The target was the bacterial protein YjcQ.

Target sequence: MDNFKIIYKILKSLEKNMGNEEFEIESISAQQLKISYEQWEQLLIMLYDAGYITGIVASQDMEEKFKHIIEPINPSITLRGMEYLASNSFMAKAREVLKMVGDII

Starting nanobody binder, numbered sequentially: QVQLVESGGGLVRPGGSLRLSCAASGSISSIVTMGWYRQAPGKQRELVARITNDDYKSYADSVKGRFTISRDNAKNAVYLQMNSLKPEDTAVYYCNAATIGKRLEHYWGQGTQVTVSS

Computed backbone of the complex, before any changes:
């Protein structure tokens, strides 16, 4: 549940800021989301691999278990990501919980 | 902008030790990770060790138990203690810092050569 609440916040922020050249990725940073940098990195890569966001470049050397982000990134939500945000049951539950605790309107 | 200066490379025999240092300067308050990458001739640059601003440390499997990353926040420096060095550790070692703001940015040092040979 906590991961889906974080995913909701990331996708919703990217959706609200489509075309906003003043948008700062720091606003959805690991620190702002209150998660570890490693978790944040893996969630972004997972969203990219699922086709929900673009603007991520991740690499994995032959000896590493996980991919890492080592290039500049500027993530954007895709149409598929907007559909996921709007129609997925985990996203609906995440929205309801976040509204209940006053984290979003 | 972040500037990174490495030092401590050199030539050592197998089984020897080296300590790499990297000092960060400039706009350092936005740094979220610092770490070490290496590149041998004809190979891709690979992660060796990384430390986050909340002190989580990660290592490539090939160096686990032999290399230790650490940080001195007062000096804005990161260190790589390299023990039990092998010829396979021969590479140019690069300091890296990631910053977050409008974008996630990566900054690189110039590199320091480490050569492990008989």
């Amino acid at each position: 549940m906590d991961n889906f609440k974080i995913i909701y916040k990331i996708l919703k922020s990217l959706e609200k800021n489509m075309g906003n050249e003043e948008f700062e990725i720091e606003s959805i940073s690991a620190q702002q989301l209150k998660i570890s940098y490693e978790q944040w990195e893996q969630l972004l890569i997972m969203l990219y691999d699922a086709g929900y966001i673009t603007g991520i470049v991740a690499s994995q050397d032959m000896e590493e278990k996980f991919k890492h982000i080592i290039e500049p990134i500027n993530p954007s939500i895709t149409l598929r990501g907007m559909e996921y945000l709007a129609s997925n049951s985990f996203m609906a539950k995440a929205r309801e919980v976040l509204k209940m605790v006053g984290d979003i309107i | 902008q972040v500037q990174l200066v490495e030092s401590g490379g050199g030539l050592v025999r197998p089984g020897g030790s080296l300590r790499l240092s990297c000092a960060a300067s400039g706009s350092i308050s936005s740094i979220v990770t610092m770490g070490w990458y290496r590149q041998a001739p004809g190979k891709q640059r690979e992660l060796v060790a990384r430390i986050t601003n909340d002190d989580y440390k990660s290592y490539a499997d090939s160096v686990k138990g032999r290399f230790t990353i650490s940080r001195d926040n007062a000096k804005n420096a990161v260190y790589l203690q390299m023990n039990s060095l092998k010829p396979e550790d021969t590479a140019v070692y690069y300091c890296n810092a990631a910053t977050i703001g409008k974008r996630l940015e990566h900054y690189w040092g110039q590199g320091t050569q480490v050569t492990v040979s008989s």

All structures and binding outcomes here were predicted from modelled interfaces, not measured.

## Variant 1: position 103

The first substitution put isoleucine in place of Arg103, a binder CDR3 residue that only grazed the target's Ile25, Pro72 and Ile73. Predicted binding was stronger, making this the current lead. Isoleucine rested against target Asn74, and binder Trp108 gained contact with target Ile70. A compact, β-branched side chain probably suited this extended stretch better than a flexible, charged one.

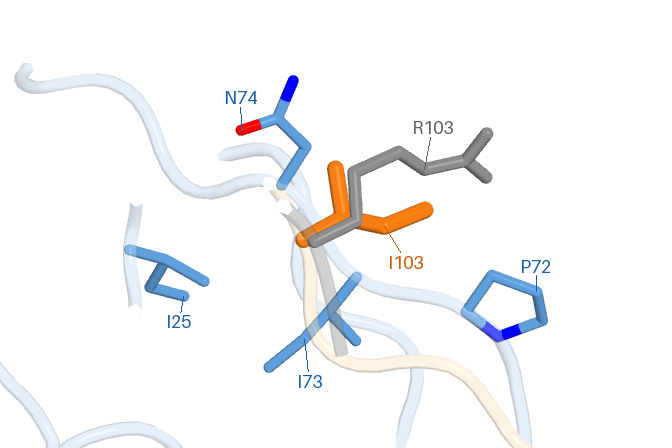
Isoleucine (orange) in place of Arg103 (gray), with target Ile25, Pro72, Ile73 and Asn74 (blue). Each close-up shows one of several predicted models, with close polar atoms joined by dashes; the description keeps to bonds found in a majority of the models.

## Variant 2: positions 58 and 106

Arginine went in place of Ser58, a CDR2 residue without lasting target contact, and phenylalanine in place of CDR3's His106. The histidine had lain against target Ile69, Ile70 and Glu71, hydrogen-bonding to Ile69's backbone. The variant scored above the current lead and replaced it.

Arg58 packed against target His68 and hydrogen-bonded to it. Phe106 gave up the backbone bond but also reached Pro72, plausibly suiting this largely nonpolar patch. Either substitution could have contributed.

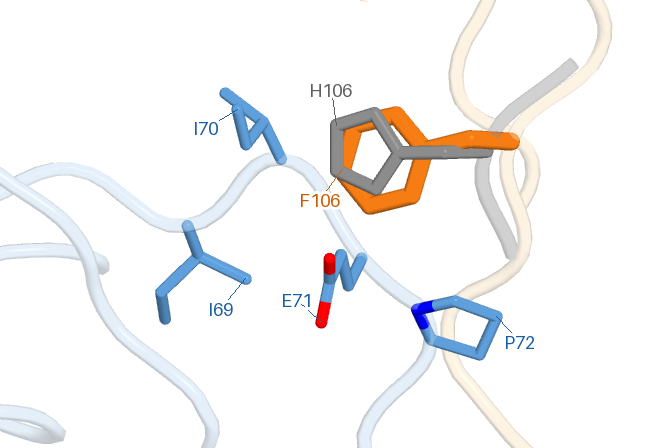
Phenylalanine in place of His106, with target Ile69, Ile70, Glu71 and Pro72.

## Variant 3: position 58

Glutamine was tried in place of Arg58, the partner of target His68. The modelled interaction got much weaker. Glutamine kept the hydrogen bond but lost the packing, suggesting that arginine's reach, and perhaps its charge on this acidic surface, mattered.

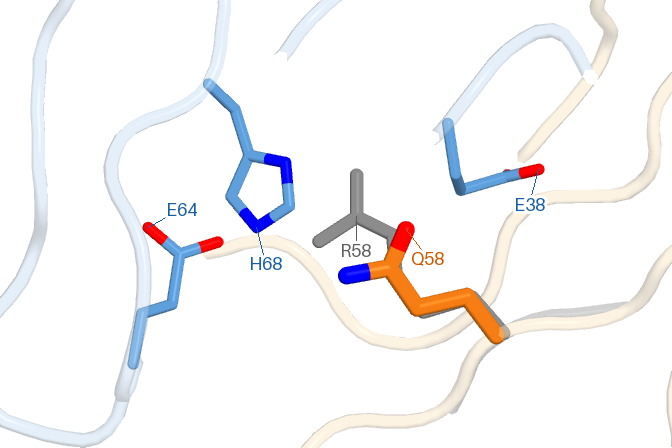
Glutamine in place of Arg58, with target Glu38, Glu64 and His68.

## Variant 4: position 50

Methionine went in place of Arg50, a CDR2 residue that leaned on target Tyr37 and formed salt bridges with Glu38 and Glu41. By the model, this variant was far less likely to bind. It had no reliable pose, probably because neutral methionine could not pair with those glutamates.

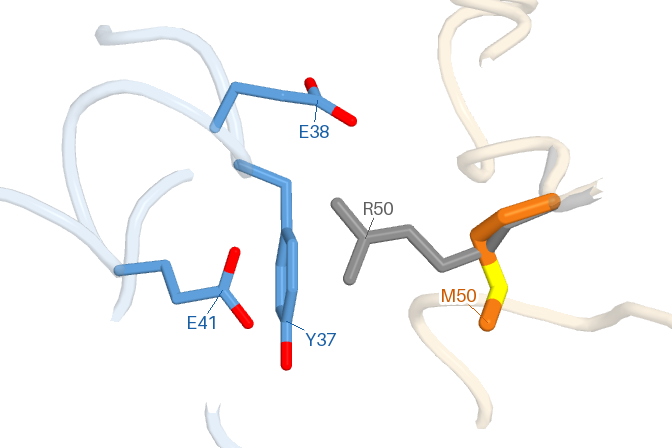
Methionine in place of Arg50, overlaid on the earlier pose, with target Tyr37, Glu38 and Glu41.

## Variant 5: positions 50 and 106

This variant combined asparagine in place of the salt-bridging Arg50 with tyrosine in place of Phe106, which covered target Ile69 through Pro72. It scored far below the current lead, and its placement was uncertain. Losing the charge was again a plausible cause, though the pair could not separate the two effects.

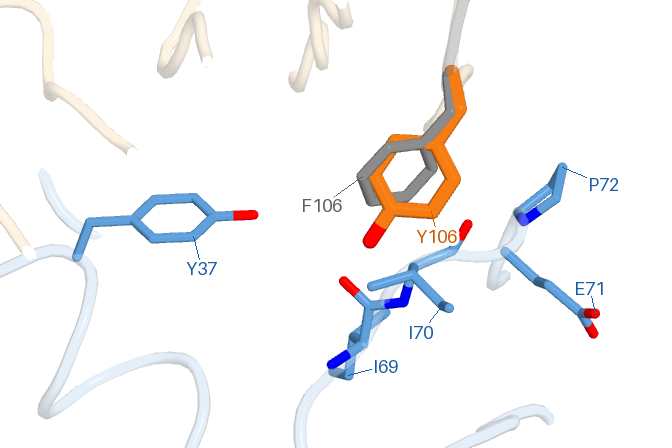
Tyrosine in place of Phe106, overlaid on the earlier pose, with target Tyr37 and Ile69 through Pro72.

## Variant 6: position 106

Tyrosine in place of Phe106 was next tested alone, on the same target patch. Predicted binding was much weaker. Tyrosine hydrogen-bonded to the backbone of target Ile69 but packed only against Ile70, and binder Leu104 lost contact with target Trp40. Accommodating the hydroxyl apparently cost more in packing than the bond repaid.

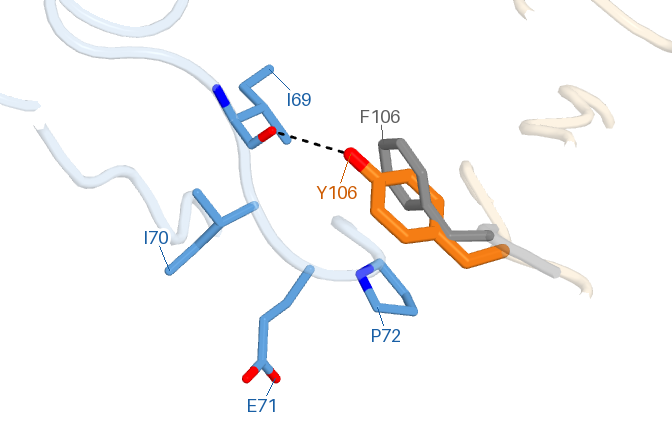
Tyrosine in place of Phe106, with target Ile69 through Pro72.

## Variant 7: positions 100 and 106

Methionine went in place of CDR3's Ile100, which nestled against target Ile25, Glu26, Ser29 and Trp40. Glutamine also went in place of Phe106, over target Ile69 through Pro72. The modelled interaction weakened sharply, leaving no dependable pose. Added flexibility at 100, added polarity at 106, or both may have loosened the hydrophobic packing.

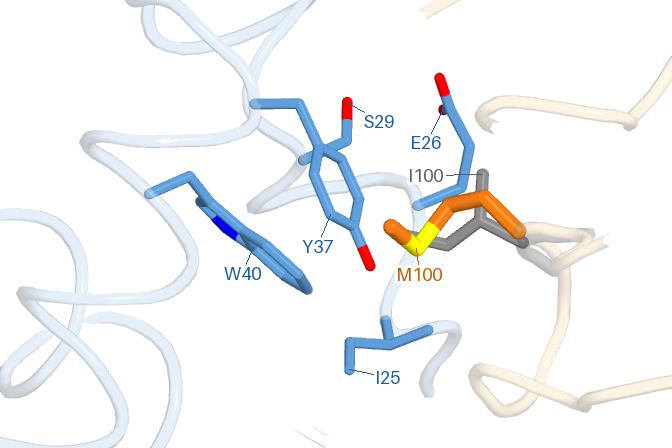
Methionine in place of Ile100, with target Ile25, Glu26, Ser29, Tyr37 and Trp40.

## Variant 8: position 101

Lysine was introduced in place of Gly101, whose backbone hydrogen-bonded to those of target Ile25 and Glu26. The variant scored below the current lead. The bonds survived, but Lys101 packed on target Glu24 while binder Lys102 lost that contact. The new side chain seemed to displace its neighbour.

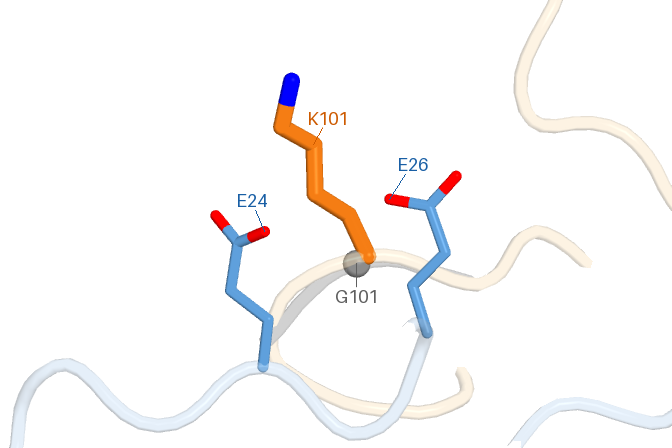
Lysine in place of Gly101, with target Glu24 and Glu26.

## Variant 9: position 104

Isoleucine went in place of CDR3's Leu104, which touched target Trp40 and Ile73 and paired with Ile73's backbone. Binding became far less likely, by the model.

Isoleucine kept those contacts, so they did not explain the drop. Elsewhere, binder Arg58 left target His68 for Glu38 and Glu41, and binder Lys102 lost its salt bridge to target Glu22. Branching nearer the backbone may have shifted the binder's seating.

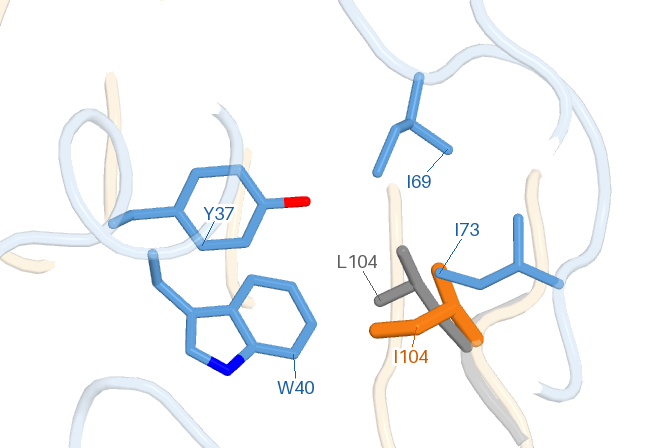
Isoleucine in place of Leu104, with target Tyr37, Trp40, Ile69 and Ile73.

## Variant 10: positions 102 and 104

Arginine was put in place of Lys102, which bridged to target Glu22, packed on Glu24 and paired with Ile25's backbone. Valine went in place of Leu104, beside target Trp40 and Ile73. Predicted binding fell steeply, and no trustworthy pose emerged. Valine shared isoleucine's β-branching, making it a suspect, but arginine's effect was not isolated.

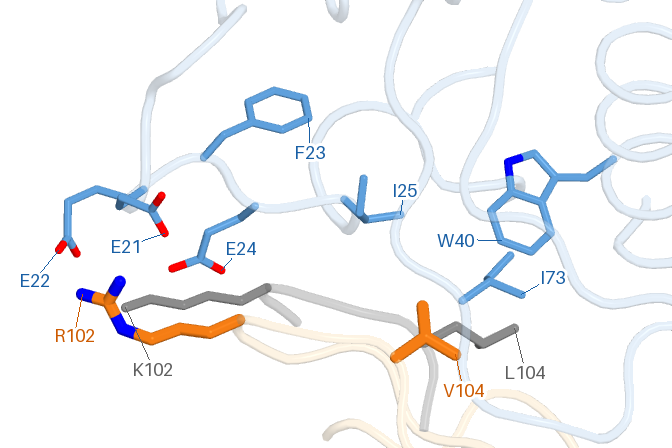
Arginine in place of Lys102 and valine in place of Leu104, overlaid on the earlier pose, with target Glu21 through Ile25, Trp40 and Ile73.

## Variant 11: position 106

Isoleucine was tried in place of Phe106, which spanned target Ile69 through Pro72. The variant scored about level with the current lead, which was retained. Isoleucine lost Ile69 but held Ile70, Glu71 and Pro72, suggesting that nonpolar coverage mattered more than an aromatic ring.

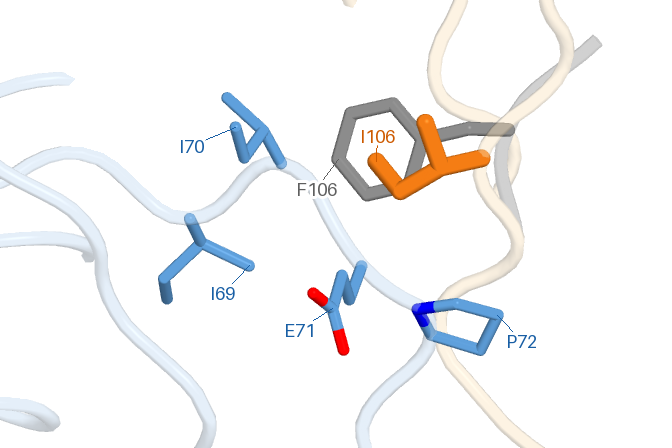
Isoleucine in place of Phe106, with target Ile69 through Pro72.

## Variant 12: position 104

Tyrosine went in place of Leu104, the contact for target Trp40 and Ile73. The modelled interaction got considerably weaker. Tyrosine kept these partners, reached target Ile69 and Tyr37, and hydrogen-bonded to the latter. However, binder Arg50 stopped packing on target Tyr37, and binder Phe106 lost target Ile69 and Pro72. The larger ring probably crowded its neighbours.

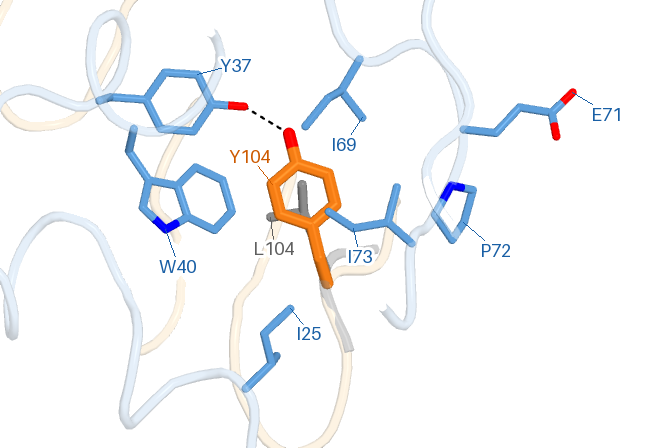
Tyrosine in place of Leu104, with target Tyr37, Trp40, Ile69, Pro72 and Ile73.

## Variant 13: positions 98 and 104

Isoleucine in place of Ala98, a CDR3 residue without persistent target contact, accompanied tyrosine in place of Leu104, next to target Trp40 and Ile73. This variant was much less likely to bind, by the model, and could not be placed reliably. Tyrosine alone had already done poorly, so isoleucine's contribution remained unclear.

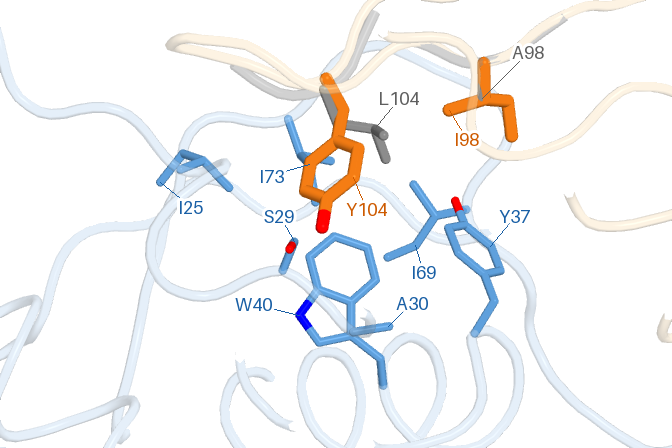
Isoleucine in place of Ala98 and tyrosine in place of Leu104, overlaid on the earlier pose, with target Ile25, Tyr37, Trp40 and Ile73.

## Variant 14: position 105

Aspartate went in place of Glu105, a CDR3 residue that made no regular target contact. Predicted binding was stronger, and this became the current lead. Aspartate settled against target Pro72. With the charge unchanged, the shorter side chain presumably fitted more closely.

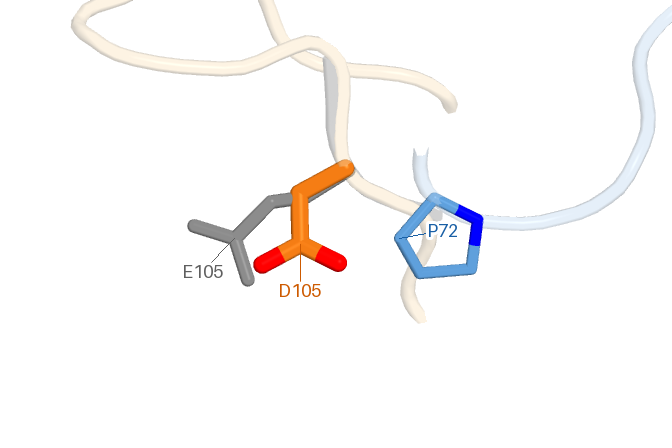
Aspartate in place of Glu105, with target Pro72.

## Variant 15: position 101

Leucine was tested in place of Gly101, the backbone partner of target Ile25 and Glu26. The modelled interaction got weaker. Like lysine, leucine kept the backbone bonds but took target Glu24 from binder Lys102. The shared result pointed to bulk, or lost glycine flexibility, rather than charge.

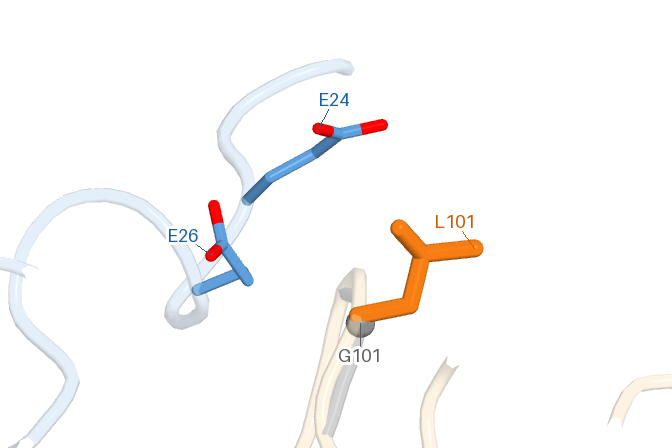
Leucine in place of Gly101, with target Glu24 and Glu26.

## Variant 16: position 98

Glycine went in place of Ala98, which in the current lead just brushed target Tyr37. Predicted binding was essentially unchanged, and the substitution was not kept. The faint contact disappeared, so alanine's methyl group apparently contributed little.

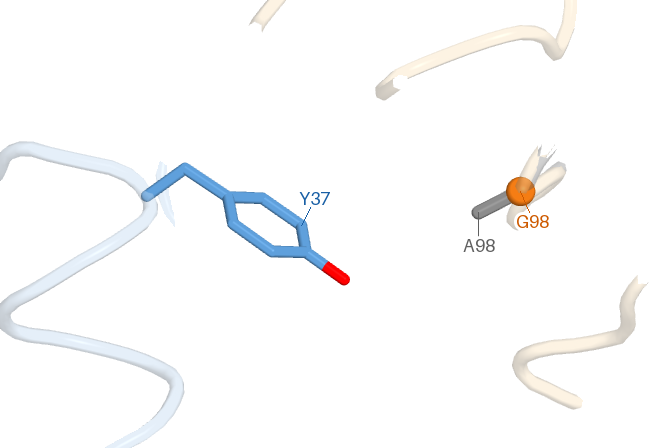
Glycine in place of Ala98, with target Tyr37.

## The resulting design

Variant 14 was the best overall, carrying Arg58, Ile103, Asp105 and Phe106. Its predicted binding was much stronger than the starting nanobody's, with a confidently modelled interface in which Arg58 also formed a salt bridge to target Glu64.

Final sequence: QVQLVESGGGLVRPGGSLRLSCAASGSISSIVTMGWYRQAPGKQRELVARITNDDYKRYADSVKGRFTISRDNAKNAVYLQMNSLKPEDTAVYYCNAATIGKILDFYWGQGTQVTVSS

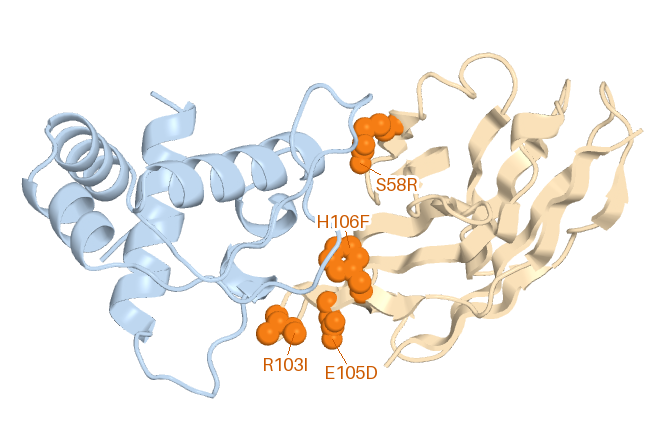
The final complex, with the target pale blue, the binder pale orange and the substituted side chains as orange spheres.

## What the predictions favored

The predictions favored arginine at binder position 50, facing target Tyr37, Glu38 and Glu41, and at 58, facing His68 and Glu64. In CDR3, they favored glycine at 101, where the backbone paired with target Ile25 and Glu26, and leucine at 104, against Trp40 and Ile73. Binder Ile100 and Lys102 also carried the interface, though neither was changed alone.

Along target Ile69 through Asn74, the preferred binder side chains were isoleucine at 103, aspartate at 105, and nonpolar phenylalanine or isoleucine at 106. The choices to avoid, by the model, were neutral replacements for either arginine, bulk at 101, β-branched or aromatic residues at 104, and tyrosine at 106.